# Fitting a nanobody to a LexA DNA-binding domain

A protein surface that mixes aromatic and aliphatic side chains with charged ones poses a chemical problem: a binder must cover nonpolar groups without leaving polar ones short of water or partners. The target here, a bacterial LexA repressor DNA-binding domain-containing protein, presents such a surface. The binder is a 126-residue nanobody. Every structure below comes from a model, and every effect on binding is computed from those structures rather than measured.

Target: MKAYKDQRYTRKQGQYLAFIYYYMKINKMAPSESDMAKYFEVASSTVHGMVRELKAKKLIKSEAGKARSIQLMISRDELPDLE

Starting design: QVQLQESGGGLVQPGSSLRLSCAASGFLFSMYGMHWVRQAPGKGPEWVSIIILVGGRTNYATSVKGRFSISRDNPSKTLYLQMNSLRPEDSAVYYCARSRLLFRRLGSSLSDIAYRGQGTQVTVSS

The two are predicted to dock like this:
Amino acid sequence: MKAYKDQRYTRKQGQYLAFIYYYMKINKMAPSESDMAKYFEVASSTVHGMVRELKAKKLIKSEAGKARSIQLMISRDELPDLE
Amino acid sequence: QVQLQESGGGLVQPGSSLRLSCAASGFLFSMYGMHWVRQAPGKGPEWVSIIILVGGRTNYATSVKGRFSISRDNPSKTLYLQMNSLRPEDSAVYYCARSRLLFRRLGSSLSDIAYRGQGTQVTVSS
């Protein structure tokens, strides 16, 4: 169930990926960076930096300047549970 | 800041129905399990029901199974408790509550509760 010990992402990065997955499954749309900041209780700059890291690792993609455009680039089987 | 506001309580006769509502704000409502808890005068709090974020699964205290139904509307950030076939022993203040843990699976425990509202009074008497 916890897959991030031997994989492409850190524990914290995995939590963002899992959040993105569940948010989309429940709400039928991608989360905004504001949604992530509120959920993880961090500053928007922290979320922005995390999103950039995930994009650089090709774990997500998004359209510049377009809200709620995040897409996961890894399969559900590679995702951790939300902690 | 987490805010929960219950409504819909009242004085009713045995056998009646009531529908409680809980308006939520200050958190991503859809991403948390939500509970109903009740407390009768002179008694400790009693867990009543949960609806979790994944799968929409629910669970109930044995004392209310078959009579009460929990539901939620994520767009309006509202939690509901439909109470049918009310009995005098259901008389209590009913509280809406949010899970302490973001990742709770279907389960029942007062220890899972981090925030609750002010409550709404339900009184069932002839």

Numbering is sequential along each chain and follows no antibody scheme. Each candidate is made from, and compared with, the best design so far, called the template. Residues belong to the binder unless identified as the target's.

## Positions across the three CDR loops

Q: The starting design has no reliable pose, so L28 in CDR1 has no known partners. Is L28D bad news for predicted binding?

A: Yes, it is bad news, and the starting design remains the template. Replacing leucine with a charged side chain still gives no dependable pose, so contacts cannot explain the decline.

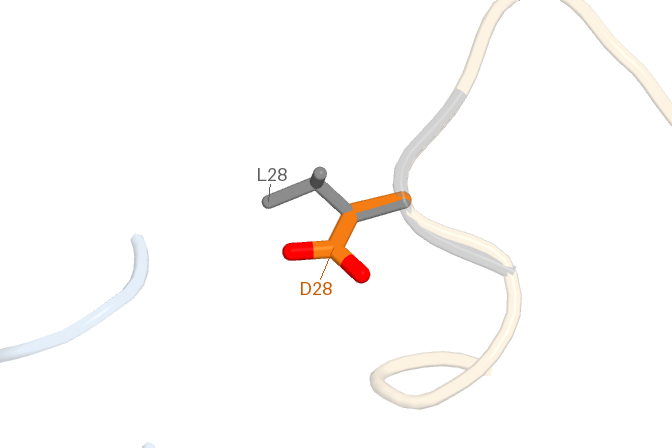
L28D, with the old binder laid onto the new pose, shows the old side chain in gray and the new in orange; target residues, blue in close-ups, are too distant to draw. Here and below, any dashes link polar atoms that lie close in one sampled model; the text counts only contacts that most of the models share.

Q: L53 in CDR2 and L101 in CDR3 also lack assignable contacts. How do L53P and L101N together look for binding?

A: Promising: predicted binding improves, and this candidate becomes the template. A credible pose emerges, with P53 against target I26 and N101 making no consistent contact. Proline may stiffen CDR2, and asparagine may suit an exposed position, but neither edit can be credited alone.

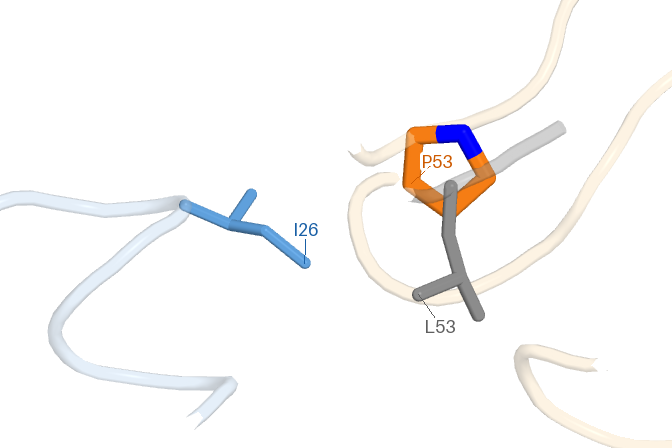
L53P is shown with target I26.

## CDR1 and CDR2 beside target I26 and N27

Q: S30 in CDR1 hydrogen-bonds to target N27. Is predicted binding lower or higher after S30G?

A: Much lower, so S30 stays. The binder can no longer be placed reliably. Glycine removes the hydroxyl and loosens the backbone, which probably costs both the hydrogen bond and some loop order.

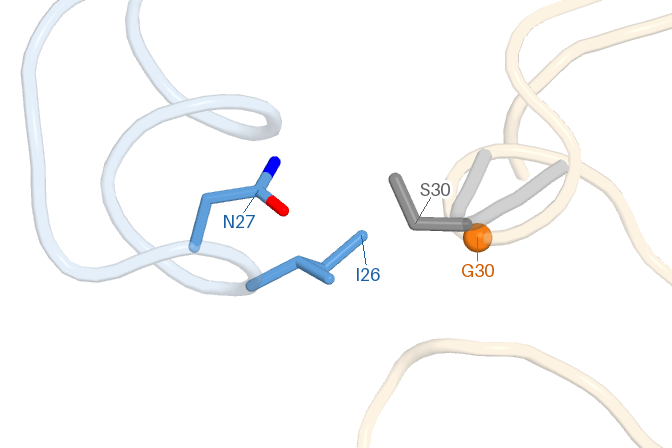
S30G is shown with target I26 and N27.

Q: P53 in CDR2 rests against target I26. Is the P53T candidate expected to bind more tightly or more loosely than the template?

A: More loosely in the model, so proline is kept. T53 still meets target I26 and M31 gains contact with target Y39, but V54 loses its hold on target I26. The proline ring may help position its neighbour.

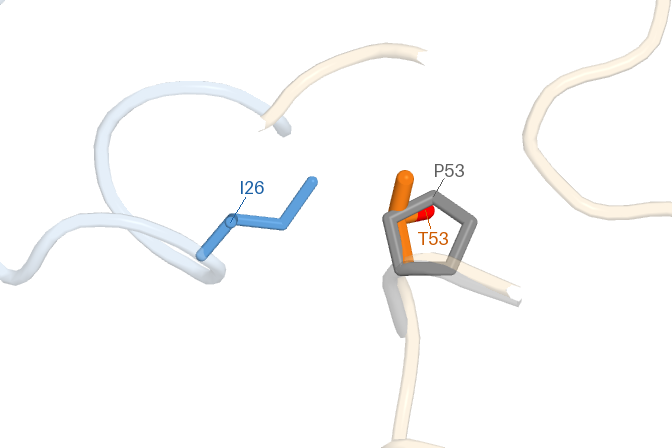
P53T is shown with target I26.

Q: Does S30N, which changes the CDR1 hydrogen-bond partner of target N27, undermine what the template does well?

A: Yes, predicted binding falls sharply, and the template stands. No trustworthy pose remains. Asparagine can also form hydrogen bonds, so polarity seems insufficient. Read alongside glycine, this suggests that serine's particular size and geometry matter.

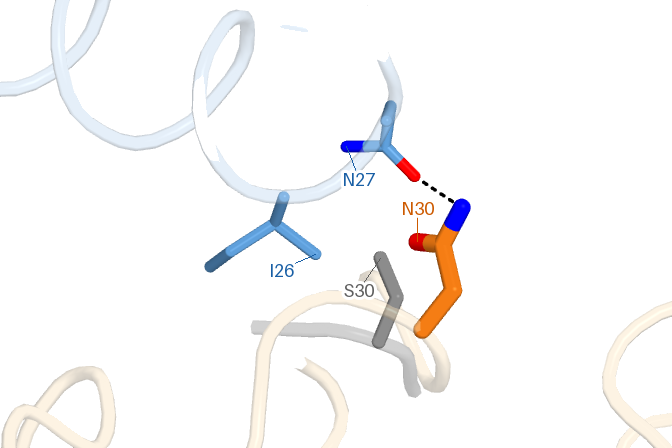
S30N is shown with target I26 and N27.

## CDR1 and the target's helical face

Q: F27 in CDR1 only grazes target K38. What does F27D do to binding?

A: It greatly impairs predicted binding and is dropped. An acid near a lysine might promise a salt bridge, yet the model finds no settled pose. The phenyl ring may support the loop's shape, a role its slight target contact would not reveal.

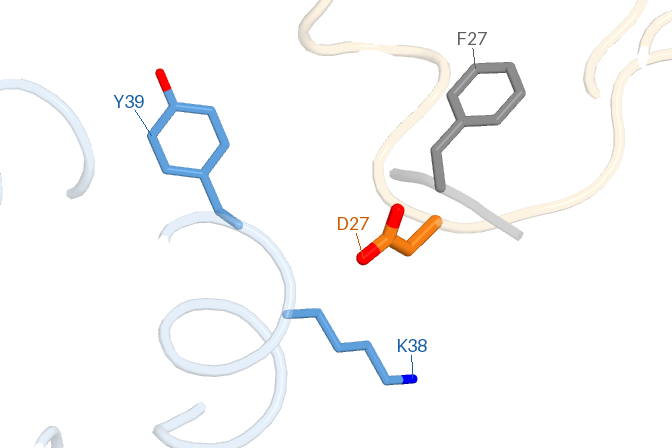
F27D is shown with target K38 and Y39.

Q: F27E puts a longer acid in place of the ring that brushes target K38. Is that bad news for predicted binding?

A: Yes, very bad news, so F27 stays. The pose is again uncertain. An extra methylene brings no rescue, which suggests that aspartate's short reach is not the main problem.

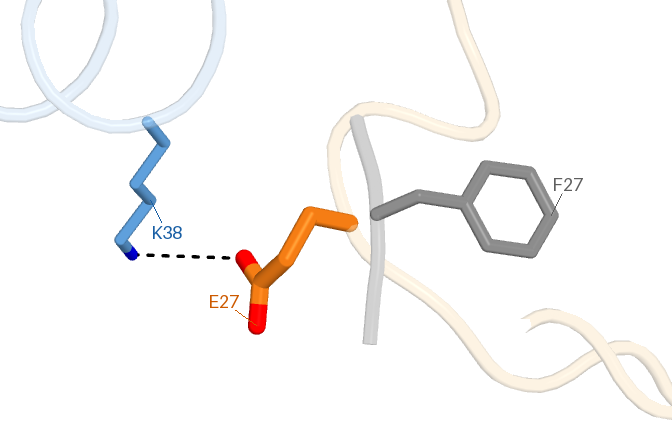
F27E is shown with target K38.

Q: L28 in CDR1 lies against target F19, D35, K38 and Y39, while F103 in CDR3 meets target Y22, I26 and L82. How do L28N and F103I look for binding?

A: Very poor: predicted binding deteriorates steeply, and neither edit is kept. The candidate has no convincing pose. Asparagine brings a polar amide into a packed site, and isoleucine branches close to the backbone; either or both could be responsible.

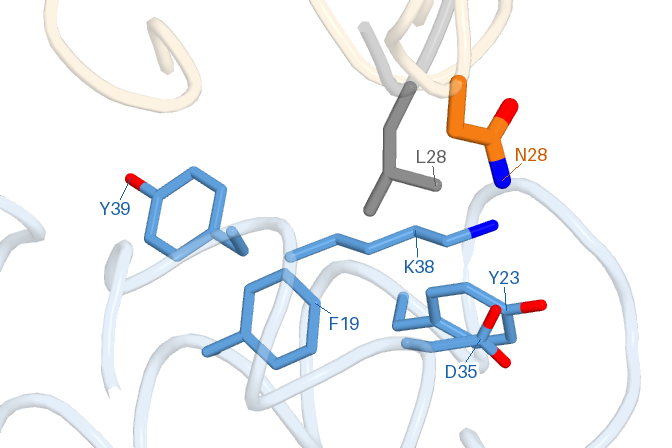
L28N is shown with target F19, Y23, D35, K38 and Y39.

Q: L28Y alone enlarges the residue that contacts target F19, D35, K38 and Y39. Is predicted binding lower or higher afterwards?

A: Lower, so leucine remains. The placement becomes unreliable. Tyrosine may be too bulky or too polar, and together with the aspartate result this suggests a preference for a medium-sized nonpolar side chain.

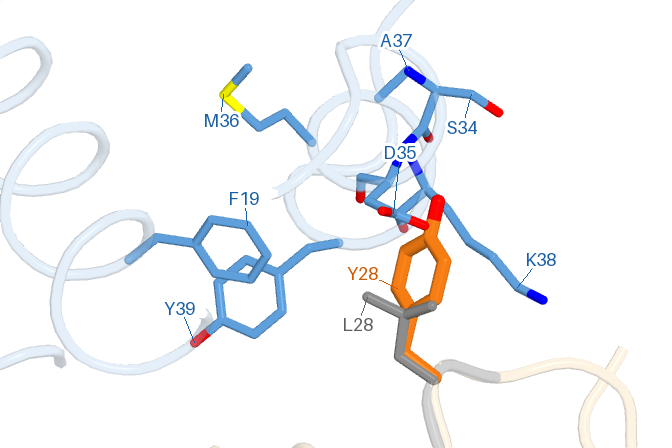
L28Y is laid onto the template's pose, near target residues including F19, D35, K38 and Y39.

Q: M31 in CDR1 nestles among target F19, Y22, Y23 and I26, and V54 in CDR2 also touches target I26. Should a candidate with M31Y and V54L bind more tightly or more loosely?

A: Far more loosely, by prediction, and the template is unchanged. No clear pose survives. A rigid ring may not fit where flexible methionine does, but the larger residue at position 54 could also contribute.

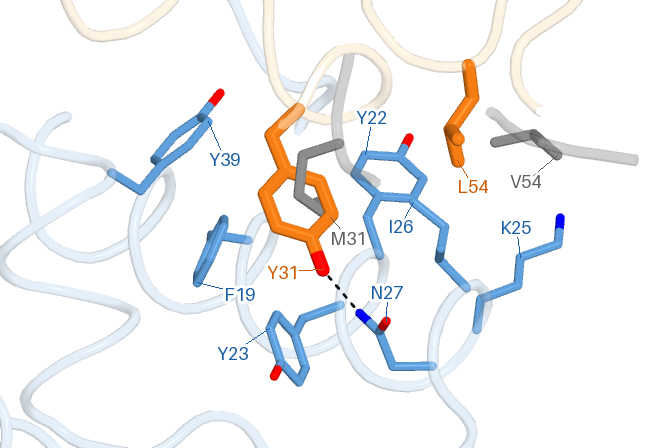
M31Y and V54L are shown with target residues including F19, Y22, Y23 and I26.

Q: In CDR1, F27 skims target K38, and M31 contacts target F19, Y22, Y23 and I26. Do F27A and M31I together undermine the template?

A: Yes, they severely undermine predicted binding, and both are discarded. The binder's position is left unresolved. Alanine may remove support from the loop, and branched isoleucine may lack methionine's reach, though this pair cannot separate the effects.

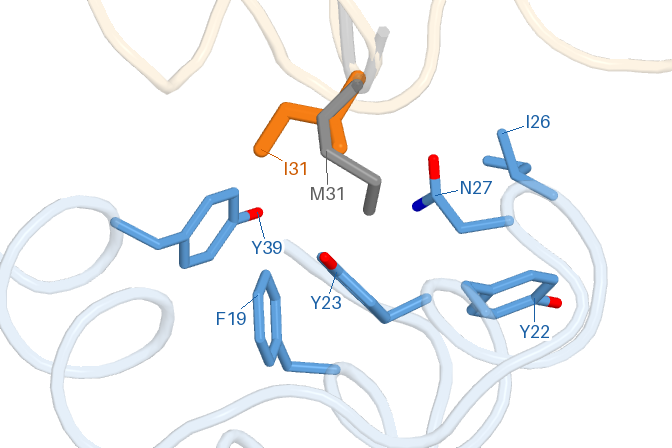
M31I is laid onto the template's pose, near target residues including F19, Y22, Y23 and I26.

Q: F27K places a positive charge where F27 lightly touches target K38. What does it do to binding?

A: It strongly impairs predicted binding, so phenylalanine stays. There is no dependable pose to inspect. Repulsion from target K38 cannot explain why both acids also fare so badly. Loss of the large nonpolar ring is the likelier common cause.

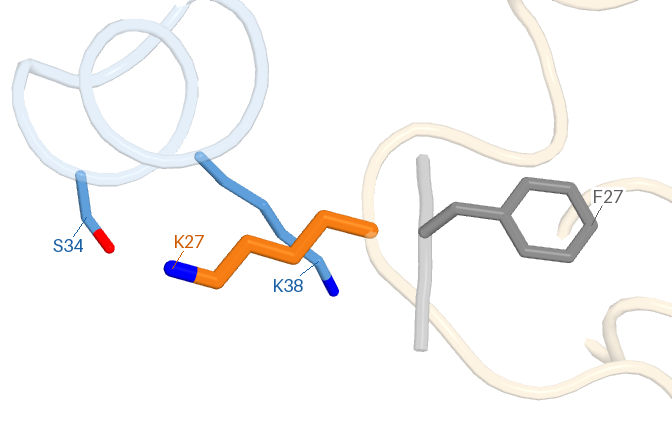
F27K is laid onto the template's pose, near target S34 and K38.

## CDR3 and CDR2 around target Y22 and the C-terminal tail

Q: F103 in CDR3 sits against target Y22, I26 and L82. Is F103L bad news for predicted binding?

A: No, it is good news, and this candidate becomes the template. L103 itself keeps no consistent target contact. However, L102 shifts from target Y39 to target Y22, and R104 gains packing against target Y22 and D81. Removing the ring seems to let the loop rearrange so that its neighbours fit better.

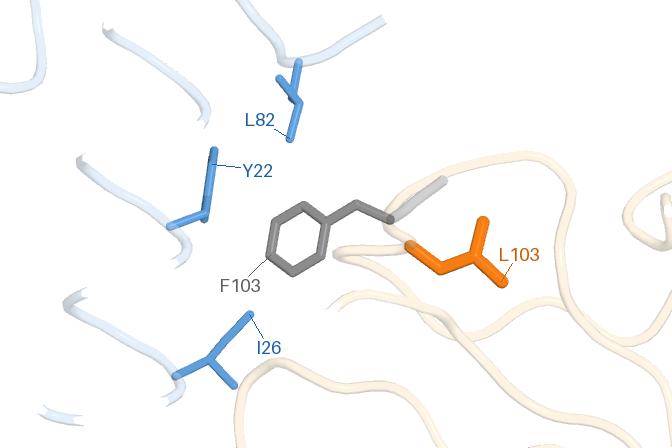
F103L is shown with target Y22, I26 and L82.

Q: V54 in CDR2 now contacts target Y22, K25 and I26, while N101 in CDR3 just reaches target E83. How do V54Q and N101K look for binding?

A: Very poor: predicted binding drops far below the template's, and neither edit is carried forward. Without a reliable pose, there is no evidence that K101 pairs with target E83. Glutamine may be too polar for valine's site, but the blame cannot be divided.

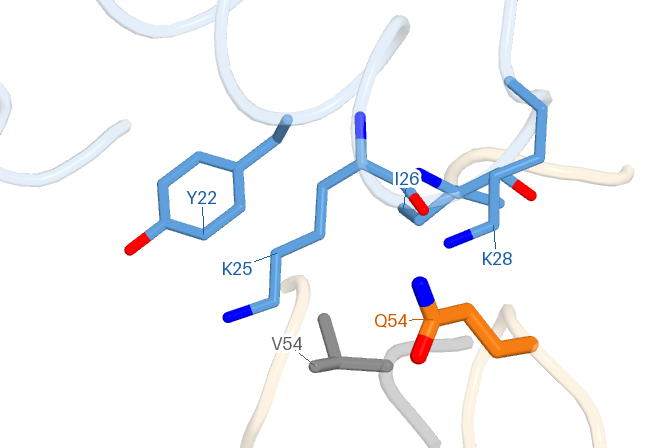
V54Q is laid onto the template's pose, near target Y22, K25, I26 and K28.

Q: R104 in CDR3 lies against target Y22 and D81, forming a salt bridge with the latter. Is predicted binding lower or higher after R104G?

A: Much lower, so arginine is retained. The model no longer settles on a pose. Glycine offers neither charge nor a side chain for packing, so the loop probably loses an anchor while becoming more flexible.

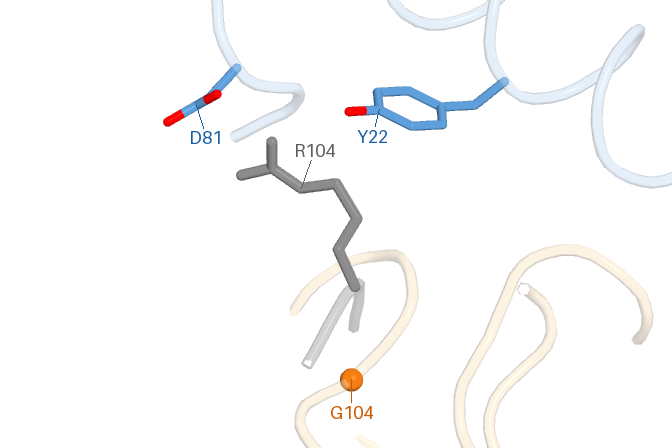
R104G is laid onto the template's pose, near target Y22 and D81.

Q: R104Y substitutes an aromatic ring for the arginine that engages target Y22 and D81. Is this candidate expected to bind more tightly or more loosely?

A: More loosely in the model, and R104 stays. Y104 makes only glancing contact with target L82, the salt bridge is gone, and L102 loses contact with target Y22. Bulk apparently cannot replace arginine's charge and reach.

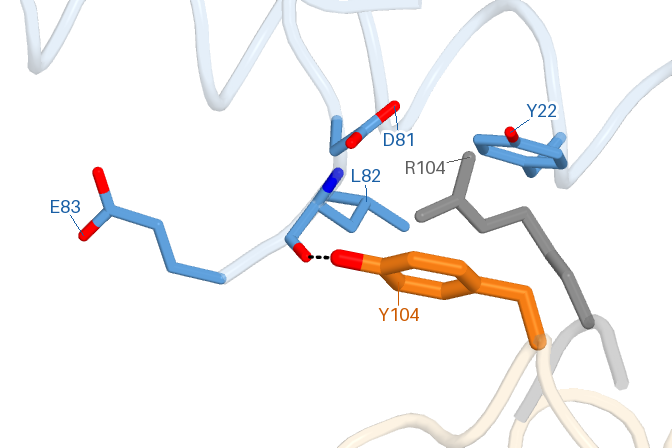
R104Y is shown with target Y22, D81, L82 and E83.

Q: V54 in CDR2 touches target Y22, K25 and I26. Does V54I undermine what the template does well?

A: No, predicted binding keeps pace, and the template retains valine. I54 contacts target Y22 and I26, though no longer target K25. The site seems to tolerate one more carbon on a branched nonpolar side chain without rewarding it.

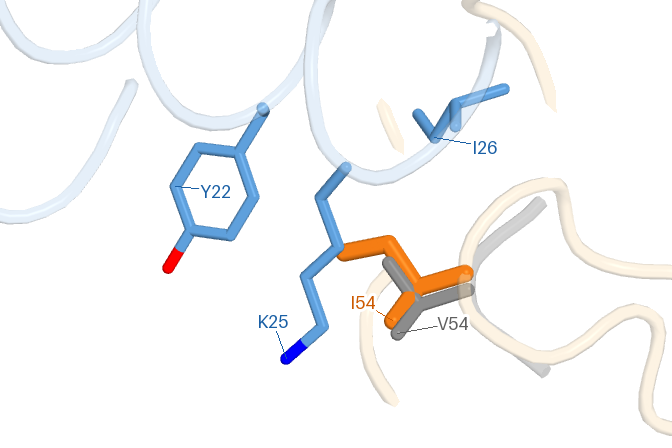
V54I is shown with target Y22, K25 and I26.

Q: L102 in CDR3 rests against target Y22 and L82. What does L102F do to binding?

A: It enhances predicted binding, and the edit joins the template. F102 keeps both contacts and adds target I26, which P53 and V54 cease to touch. The broader ring plausibly spans the nonpolar surface between the target's helix and tail well enough to outweigh those losses.

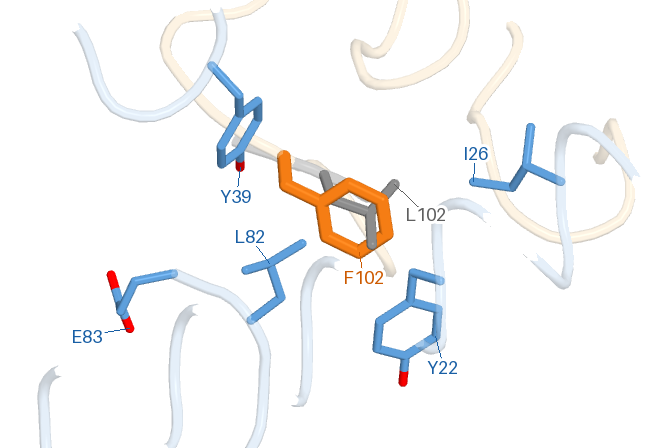
L102F is shown with target Y22, I26, Y39, L82 and E83.

## The whole interface

The best design overall carries L53P, L101N, L102F and F103L. It is predicted to bind far better than the starting design, although confidence in its modelled interface is only moderate.

Final design: QVQLQESGGGLVQPGSSLRLSCAASGFLFSMYGMHWVRQAPGKGPEWVSIIIPVGGRTNYATSVKGRFSISRDNPSKTLYLQMNSLRPEDSAVYYCARSRNFLRRLGSSLSDIAYRGQGTQVTVSS

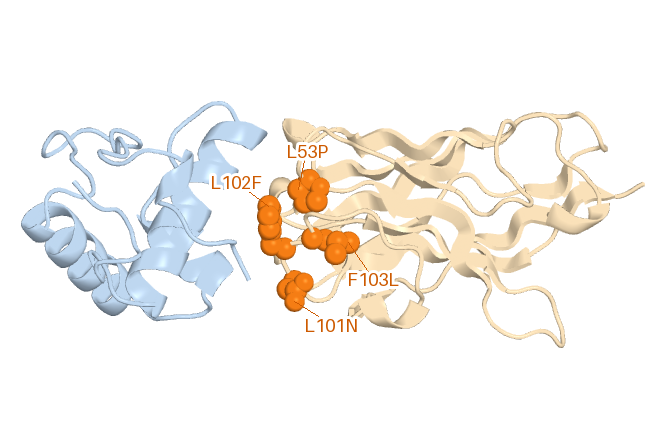
The final complex shows the target in pale blue and the binder in pale orange, with side chains that differ from the start as orange spheres.

## What this target wants from a binder

The predictions favor well-fitted nonpolar side chains on the target's helices. In CDR1, medium-sized L28 meets target F19, Y23, D35 and K38, while flexible M31 lies among target F19, Y22, Y23, I26 and Y39. Y32, which no candidate varies, also covers target Y39. In CDR3, the favored arrangement is aromatic F102 across target Y22, I26 and L82, with leucine beside it at 103. In CDR2, proline is preferred to threonine at 53, and valine or isoleucine suits 54 near target Y22.

The predictions also favor two specific polar anchors. Small S30 hydrogen-bonds to target N27. Long, positive R104 forms a salt bridge with target D81, and both packs against and hydrogen-bonds to target Y22. Framework K77 sits near the like-charged target K38, a possible liability that remains untested.

The edits to avoid, on these predictions, are charged replacements for F27, aspartate or tyrosine at 28, glycine or asparagine at 30, and removal of the arginine at 104. Replacing M31 also looks risky, although that evidence comes only from paired edits. Keep the ring at 27 even though it hardly meets the target, since it may hold the contacting residues of CDR1 in place.